Point mutations in a minibinder against a Pseudomonas DUF3077 protein

The target is a DUF3077 domain-containing protein from Pseudomonas.

Target sequence: MTTAPCFLDLLIRVDQDFPSEFAPGAHLTDEQTQQLERISNAAAQSVTTLTSGIAAVGEMLAWIGDKEEISGDALVSLGWLLNHLGETTCRLHDEARHAEYKLKTLPRSAPQNTTSPVRGAEVSQ

Starting minibinder sequence: MSKSEKKEKFKEAIEALIDVDKASTNFFKVILSPDSSSDELDDAQSAMNAAESDFKEAYAEFKQ

Structure prediction before any mutation:
């Protein structure tokens, strides 16, 4: 029996939970900005640590070397762990990248709509 | 050392890595919760850092 981490608890969907950087008039509130910064930072930390874990599992498997000391069931479980870590790492990397892009691209206040093409934001303030 | 000790350290390192994954998952739950306090965020960050440190130690013990 494999033990799968509770992967569904990672419900980060930056694309769905935050304004589209392509929507006219879109901007970030202070709360949204803070959340994106927290998501980006936490995702980068997790990617670094989980990637180190993947490498460590590989090195530990090379050290063991003798399949008779590790059961087939344990090997299947490790396979699922590596699969989960890889998928989680990939998802977190994508979410961090998208969070950073929104932080770089979206203004903190609603820009005034301008004619296309835009040479600069038209501001009512 | 012995094969039995090496296998035990292997299991401990794997368990510590699973704990890192759980701590990371919990950290994101706290970040995304609308009611999280600064203390809850700090606690979740500390737990993530502690799990990472524990994994590094377990892995080092496995290696020798």
């Amino acid at each position: 029996m494999t033990t799968a981490p509770c992967f569904l608890d990672l419900l980060i969907r930056v694309d769905q939970d935050f304004p589209s950087e392509f929507a006219p008039g879109a901007h970030l509130t202070d709360e949204q900005t803070q959340q994106l910064e927290r998501i980006s930072n936490a995702a980068a930390q997790s990617v670094t640590t989980l990637t180190s874990g993947i490498a460590a599992v590989g090195e530990m498997l090379a050290w063991i070397g003798d399949k008779e000391e590790i059961s087939g069931d344990a090997l299947v479980s490790l396979g699922w762990l590596l699969n989960h870590l890889g998928e989680t790492t990939c998802r977190l990397h994508d979410e961090a990248r998208h969070a950073e892009y929104k932080l770089k691209t979206l203004p903190r206040s609603a820009p005034q709509n301008t004619t296309s093409p835009v040479r600069g934001a038209e501001v009512s303030q | 050392m012995s094969k039995s000790e090496k296998k035990e350290k292997f299991k401990e390192a794997i368990e510590a890595l699973i704990d890192v994954d759980k701590a990371s998952t919990n950290f994101f739950k706290v970040i995304l919760s609308p009611d999280s306090s600064s203390d809850e965020l700090d606690d979740a960050q500390s737990a993530m850092n502690a799990a990472e440190s524990d994994f590094k130690e377990a892995y080092a013990e496995f290696k020798q």

All structures and outcomes here come from a prediction model, not from an assay.

If Tyr59Leu, in the binder's second helix, is tested, it should come out behind the starting design. Tyr59 lies against target Ala56 and Met60 and hydrogen bonds to target Glu59. Leucine keeps some hydrophobic bulk but has neither the ring nor the hydroxyl. That may explain the drop, though the mutant complex is too uncertain to read contacts from.

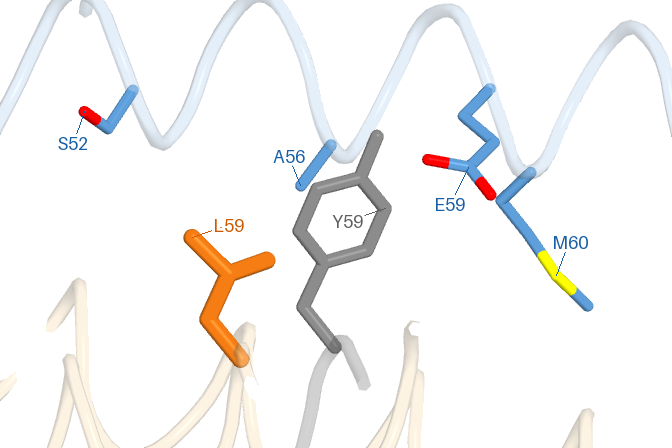
Tyr59Leu, with the old side chain in gray, the new one in orange, and target Ser52, Ala56, Glu59 and Met60 in blue. These views use one predicted model apiece and draw its polar contacts as dashes; the discussion ignores those that don't recur across predictions.

The short version for Pro34Asp, in the loop between the binder's helices: much better predicted binding. Neither residue keeps a steady contact with the target, so contacts don't explain the gain. Aspartate may suit the turn better or add a useful charge, but those are guesses. This becomes the best design so far, and Asp34 is carried forward.

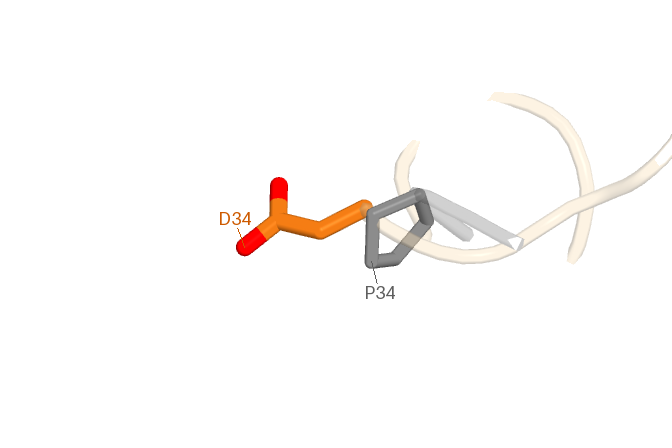
Pro34Asp, with no target residue near enough to be drawn.

With Asn49Trp, in the second helix, the complex is predicted to be far weaker than with the best design so far. Asn49 hydrogen bonds to target Gln45, a natural pairing of two amides. The tryptophan mutant cannot be placed reliably on the target. A large aromatic group is probably a poor fit for this polar spot.

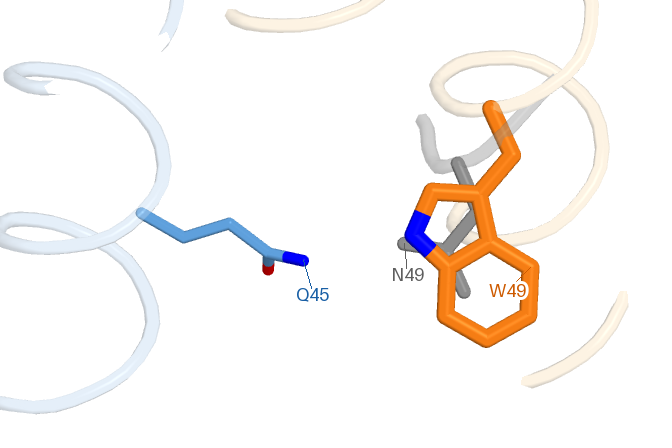
Asn49Trp beside target Gln45.

Asn49His, at the same position, should come out far behind the best design so far. It too gives no trustworthy bound structure. Histidine is smaller than tryptophan and can both donate and accept hydrogen bonds, so polarity alone seems insufficient. The size and geometry of the asparagine amide may be what suits target Gln45.

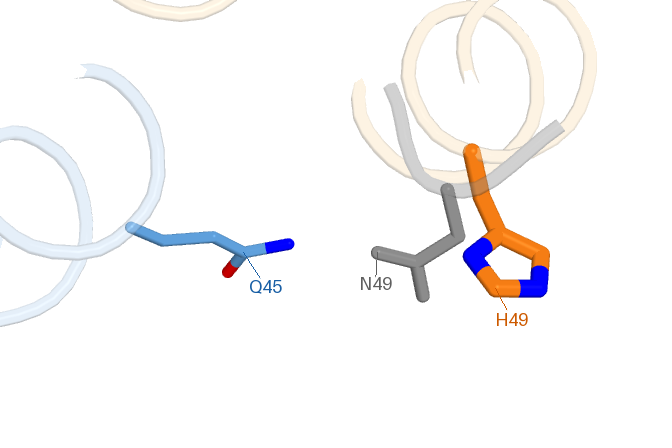
Asn49His beside target Gln45.

For Lys29Ser, in the first helix, the short version is that binding is predicted to be much worse. Neither lysine nor serine touches the target consistently, although binder Leu41 loses its packing against target Arg38. Local contacts don't account for the result. Serine favors helices less than lysine does, so it might unsettle this end of the binder.

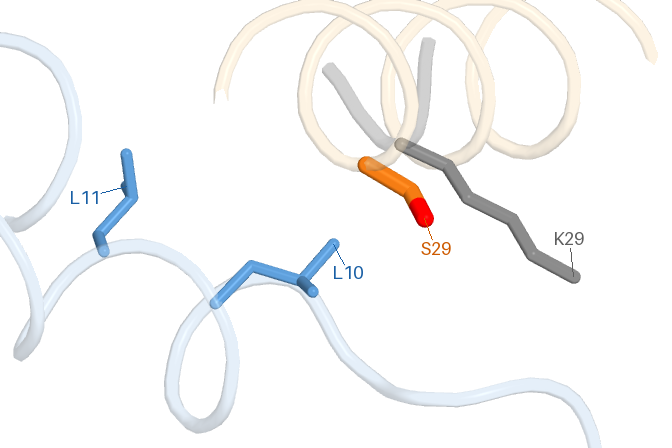
Lys29Ser with target Leu10 and Leu11.

The Ser24Ala mutant, also in the first helix, is predicted to bind about as tightly as the best design so far. Ser24 hydrogen bonds to target Ser46, whereas alanine only grazes it. Either that bond is worth little or alanine's preference for helices makes up for it. With no clear gain, Ser24 stays.

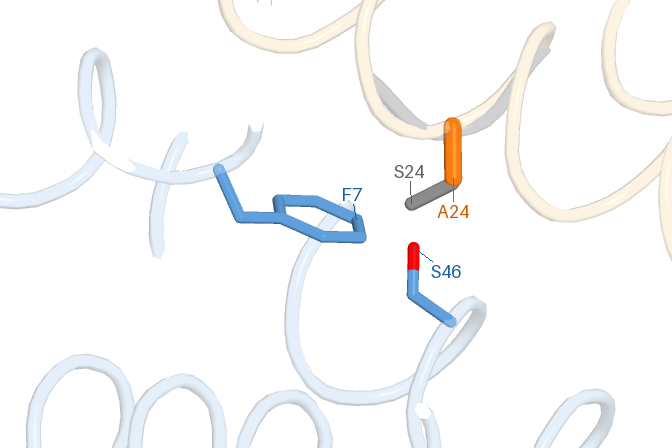
Ser24Ala with target Phe7 and Ser46.

If Tyr59Phe is tested, it should trail the best design so far. The ring still lies against target Ala56 and Met60 and touches Glu59, but it cannot make the hydrogen bond. Elsewhere, binder Leu32 picks up target Leu10 and binder Phe28 loses target Ile12. Since leucine and phenylalanine both fall short here, the tyrosine hydroxyl is plausibly what they are missing.

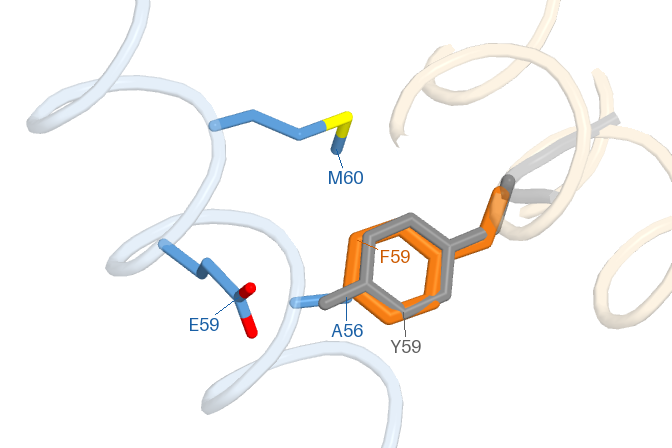
Tyr59Phe with target Ala56, Glu59 and Met60.

The short version for Phe62Leu, near the end of the second helix: binding is predicted to be much weaker. Phe62 covers a hydrophobic patch formed by target Met60, Trp63 and Ile64. With leucine, the model settles on no dependable arrangement. A smaller, branched side chain probably cannot span that patch as a flat ring does.

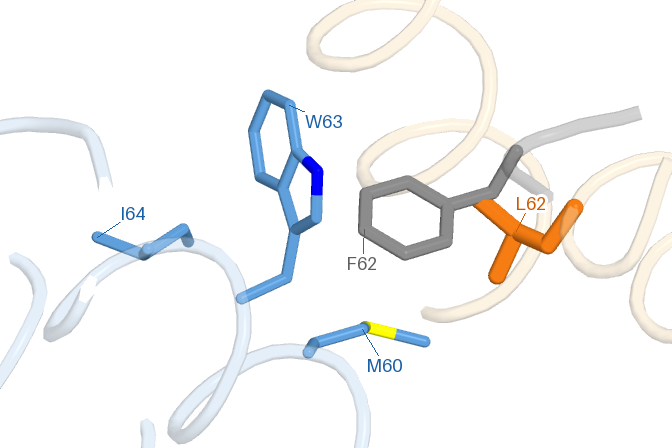
Phe62Leu with target Met60, Trp63 and Ile64.

Leu17Ser, midway along the first helix, is expected to bind far less tightly than the best design so far. Leu17 rests against target Gly53 and Leu85, where glycine's lack of a side chain leaves room for a hydrophobic partner. The mutant's placement is uncertain, but serine would presumably leave a gap and put a hydroxyl in nonpolar surroundings.

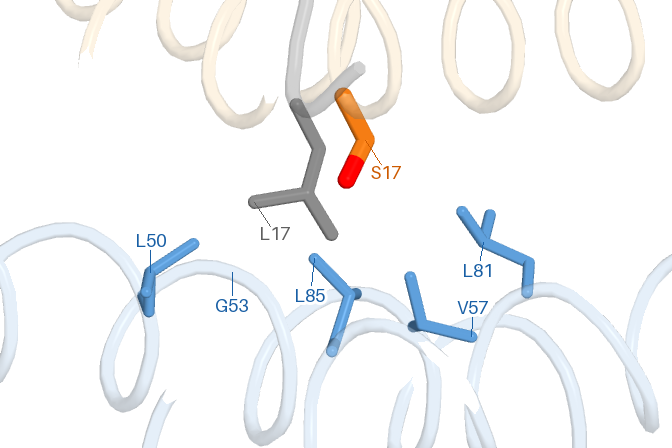
Leu17Ser among target Leu50, Gly53, Val57, Leu81 and Leu85.

Ala13Arg, a turn earlier on that helix, should finish well behind the best design so far. The alanine methyl sits against target Met60, which binder Phe10, Tyr59 and Phe62 also touch. No reliable complex emerges with arginine. The likely trouble is fitting a long, charged side chain into a crowded hydrophobic cluster.

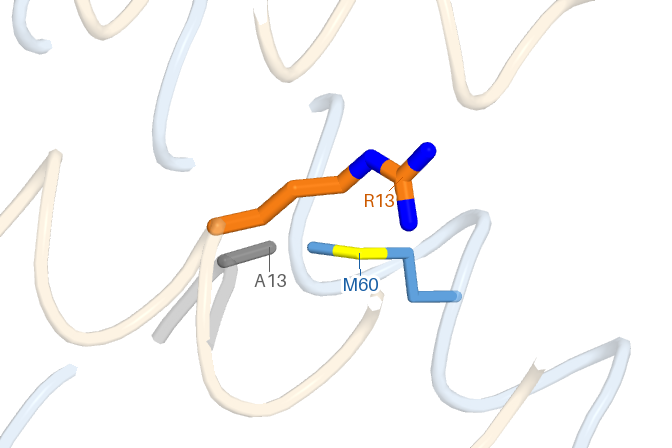
Ala13Arg beside target Met60.

In short, Asp21Tyr in the first helix is expected to make binding much worse. Asp21 hydrogen bonds to target His84, and tyrosine gives that up to lean on target Phe7 and Thr88. The new packing apparently does not make up for losing a compact, negatively charged partner for the histidine.

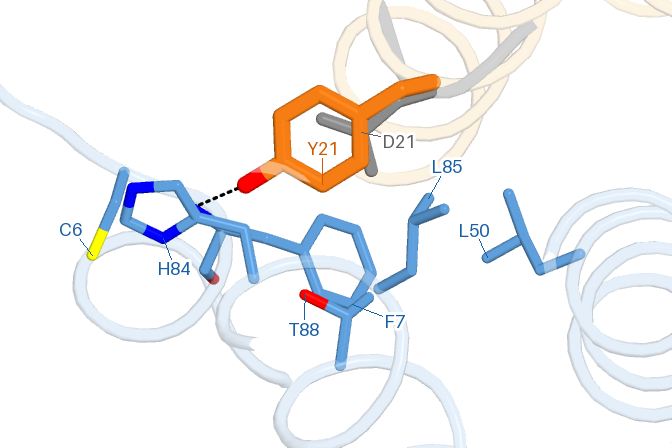
Asp21Tyr with target residues including Phe7, His84, Leu85 and Thr88.

The complex with Phe28Val, further along the first helix, is predicted to be much looser than with the best design so far. Phe28 reaches target Phe7, Ile12, Ala42, Ala43 and Leu92, bridging distant stretches of that chain. The valine mutant has no well-defined binding mode, and its short side chain probably leaves much of this pocket empty.

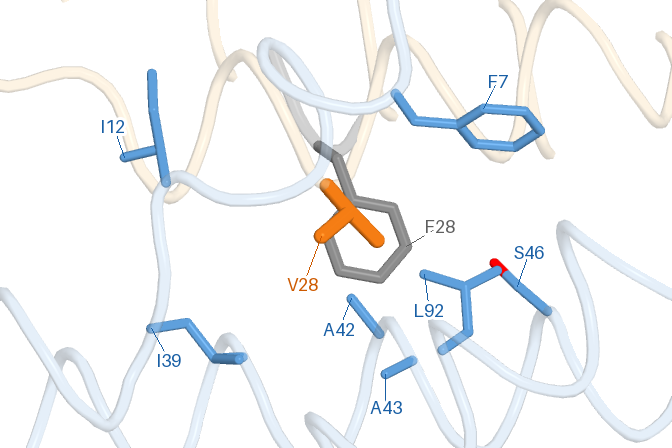
Phe28Val with target residues including Phe7, Ile12, Ala42, Ala43 and Leu92.

If Ile31Asp, near the end of the first helix, is tested, it should land far behind the best design so far. Ile31 lies along target Arg38 and makes a backbone hydrogen bond to target Gln35. Aspartate could in principle pair with the arginine, but the model finds no convincing complex. Nonpolar contact seems more useful here than an opposite charge.

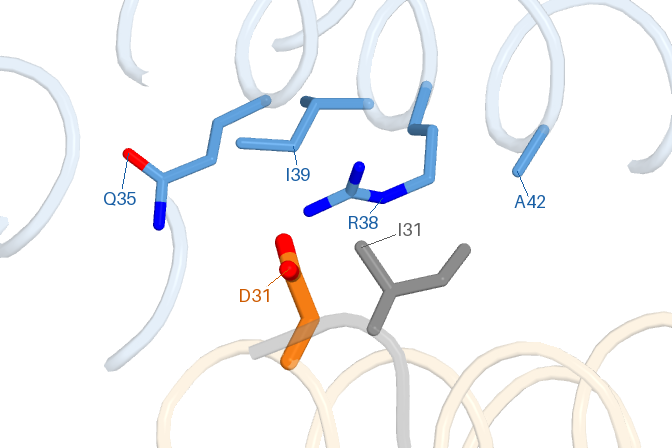
Ile31Asp with target Gln35, Arg38, Ile39 and Ala42.

The short version for Asp21Trp: much worse predicted binding. The modelled complex is too doubtful to show where the indole goes. Like tyrosine, tryptophan removes the carboxylate that bonds to target His84 and adds considerable bulk, so either change could be responsible in both mutants.

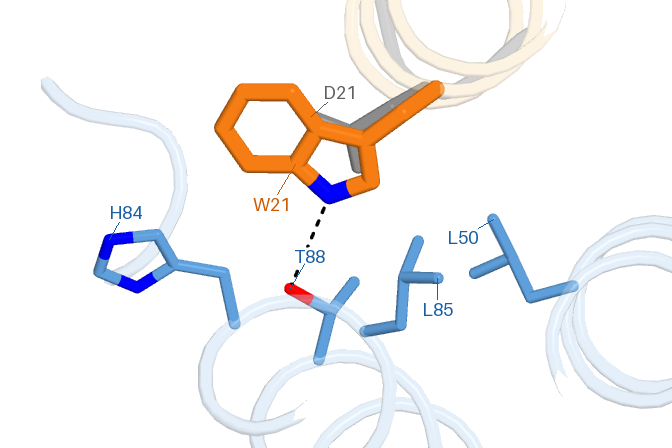
Asp21Trp with target Leu50, His84, Leu85 and Thr88.

The Phe62Met mutant is predicted to hold the target far less tightly than the best design so far. Methionine is hydrophobic and flexible, yet it yields no credible bound arrangement. Taken with the leucine result, this suggests that the target's Met60, Trp63 and Ile64 patch needs the breadth and rigidity of an aromatic ring.

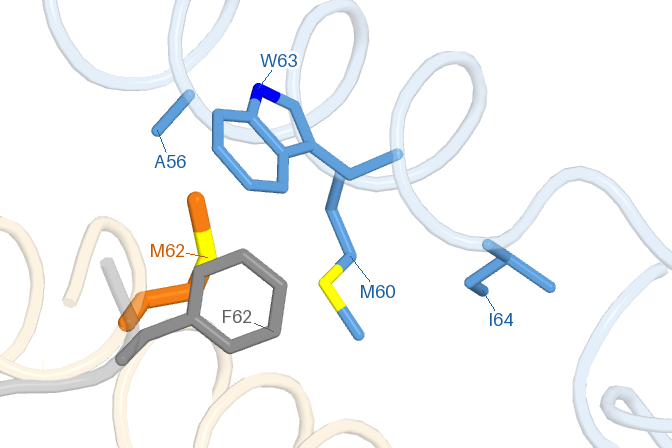
Phe62Met with target Ala56, Met60, Trp63 and Ile64.

Phe55Gln, in the second helix, should come out far ahead of the best design so far. Phe55 simply rests on target Gly53. Glutamine keeps that contact and adds a hydrogen bond to the backbone of target Thr49. On the binder's first helix, Phe10 gains target Leu61, Ile14 gains target Val57 and Leu17 gains target Leu50. In exchange, Phe10 loses target Leu78, and binder Glu52 loses its packing against target Gln45 and its hydrogen bond to target Thr49. The slimmer side chain may let the helices seat better while supplying a polar anchor. Gln55 is carried forward with Asp34 in the new best design so far.

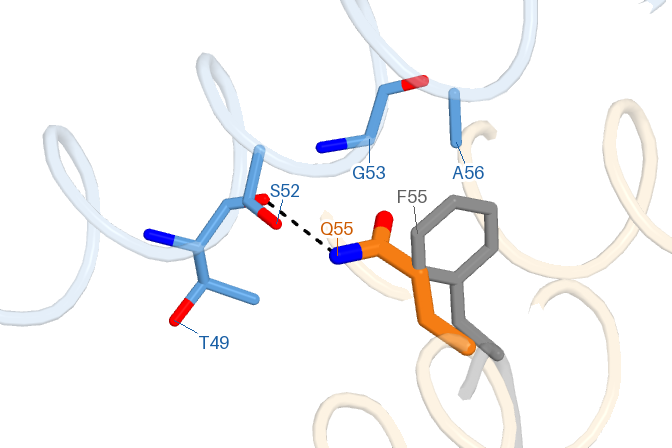
Phe55Gln with target Thr49, Ser52, Gly53 and Ala56.

For Ile31Val, the short answer is that binding is expected to be much weaker. Valine still touches target Arg38, but the backbone hydrogen bond to target Gln35 is gone. Further away, binder Leu17 loses target Ile54 and binder Gln55 loses target Gly53. As aspartate also fares badly, isoleucine's full nonpolar shape may help set how the binder sits.

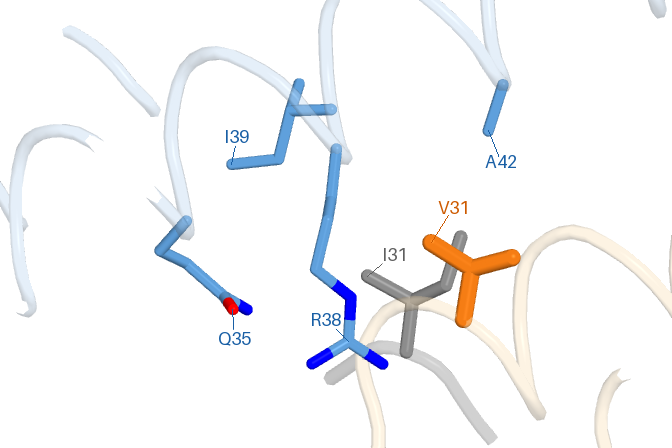
Ile31Val with target Gln35, Arg38, Ile39 and Ala42.

With Leu32Ala, at the end of the first helix, the computed binding is far weaker than for the best design so far. Leu32 contacts target Ile12, in a loop, and target Ile39, in a helix. The alanine mutant cannot be positioned with any certainty, and a methyl group is probably too short to bridge the two.

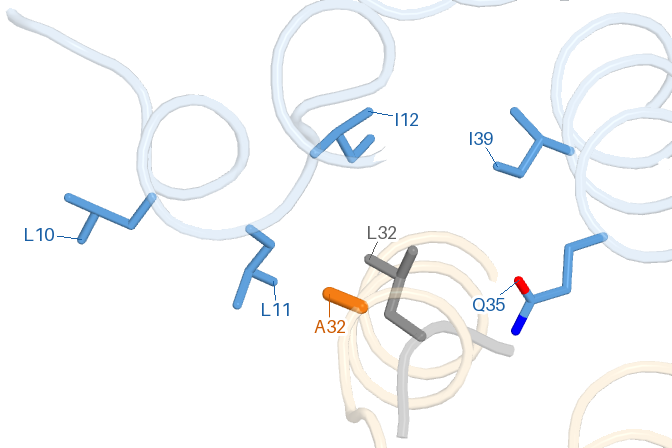
Leu32Ala with target Leu10, Leu11, Ile12, Gln35 and Ile39.

If Phe28Asn is tested, it should fall far behind the best design so far. Asparagine touches target Phe7 and hydrogen bonds to target Ser46, but gives up the ring's contacts with target Ile12, Ala42, Ala43 and Leu92. Binder Leu17 also trades target Leu50 for Val57, and binder Met48 loses target Ser46. As with valine, an underfilled pocket is the likely cause, and the new hydrogen bond does not compensate.

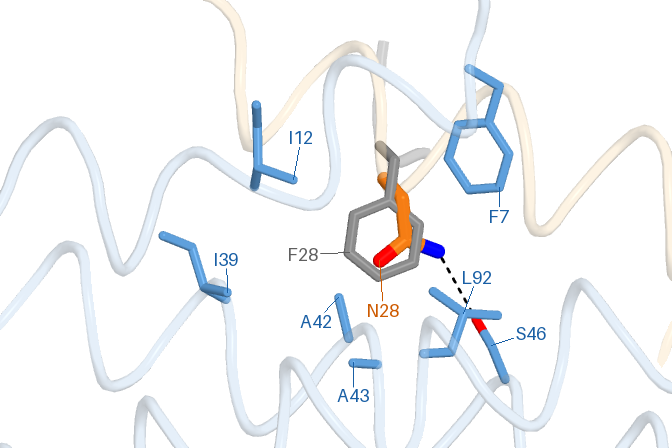
Phe28Asn with target residues including Phe7, Ile12, Ala42, Ala43, Ser46 and Leu92.

The best design overall carries Pro34Asp and Phe55Gln. It is predicted to bind much better than the starting design, and its interface is modelled with confidence.

Final sequence: MSKSEKKEKFKEAIEALIDVDKASTNFFKVILSDDSSSDELDDAQSAMNAAESDQKEAYAEFKQ

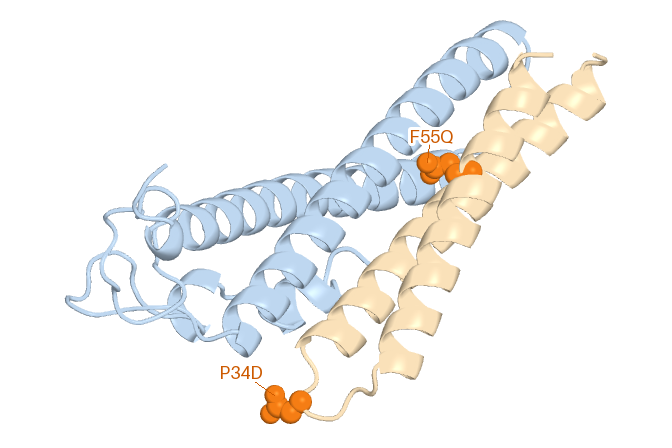
The whole final complex, with the target in pale blue, the binder in pale orange, and the Pro34Asp and Phe55Gln side chains as orange spheres.

Against this target, the predictions favor closely fitted hydrophobic side chains along both binder helices. They prefer phenylalanine at binder position 28, in the target pocket around Ile12, Ala42, Ala43 and Leu92, and again at 62, over target Met60 and Trp63. They also favor leucine at 17 against target Gly53 and Leu85, isoleucine at 31 along target Arg38, leucine at 32 between target Ile12 and Ile39, and a small alanine at 13 beside target Met60.

The favored polar pairings are binder Asp21 with target His84, binder Asn49 with target Gln45, binder Tyr59 with target Glu59, and binder Gln55 with the backbone of target Thr49. Binder position 24 accepts serine or alanine. Positions without steady target contacts matter too, with aspartate preferred to proline at 34 and lysine to serine at 29.

The predictions argue against shrinking the hydrophobic anchors, even conservatively, or making them polar. They also disfavor aromatic rings at binder positions 21 and 49, a long charged residue at 13, and removal of the hydroxyl at 59.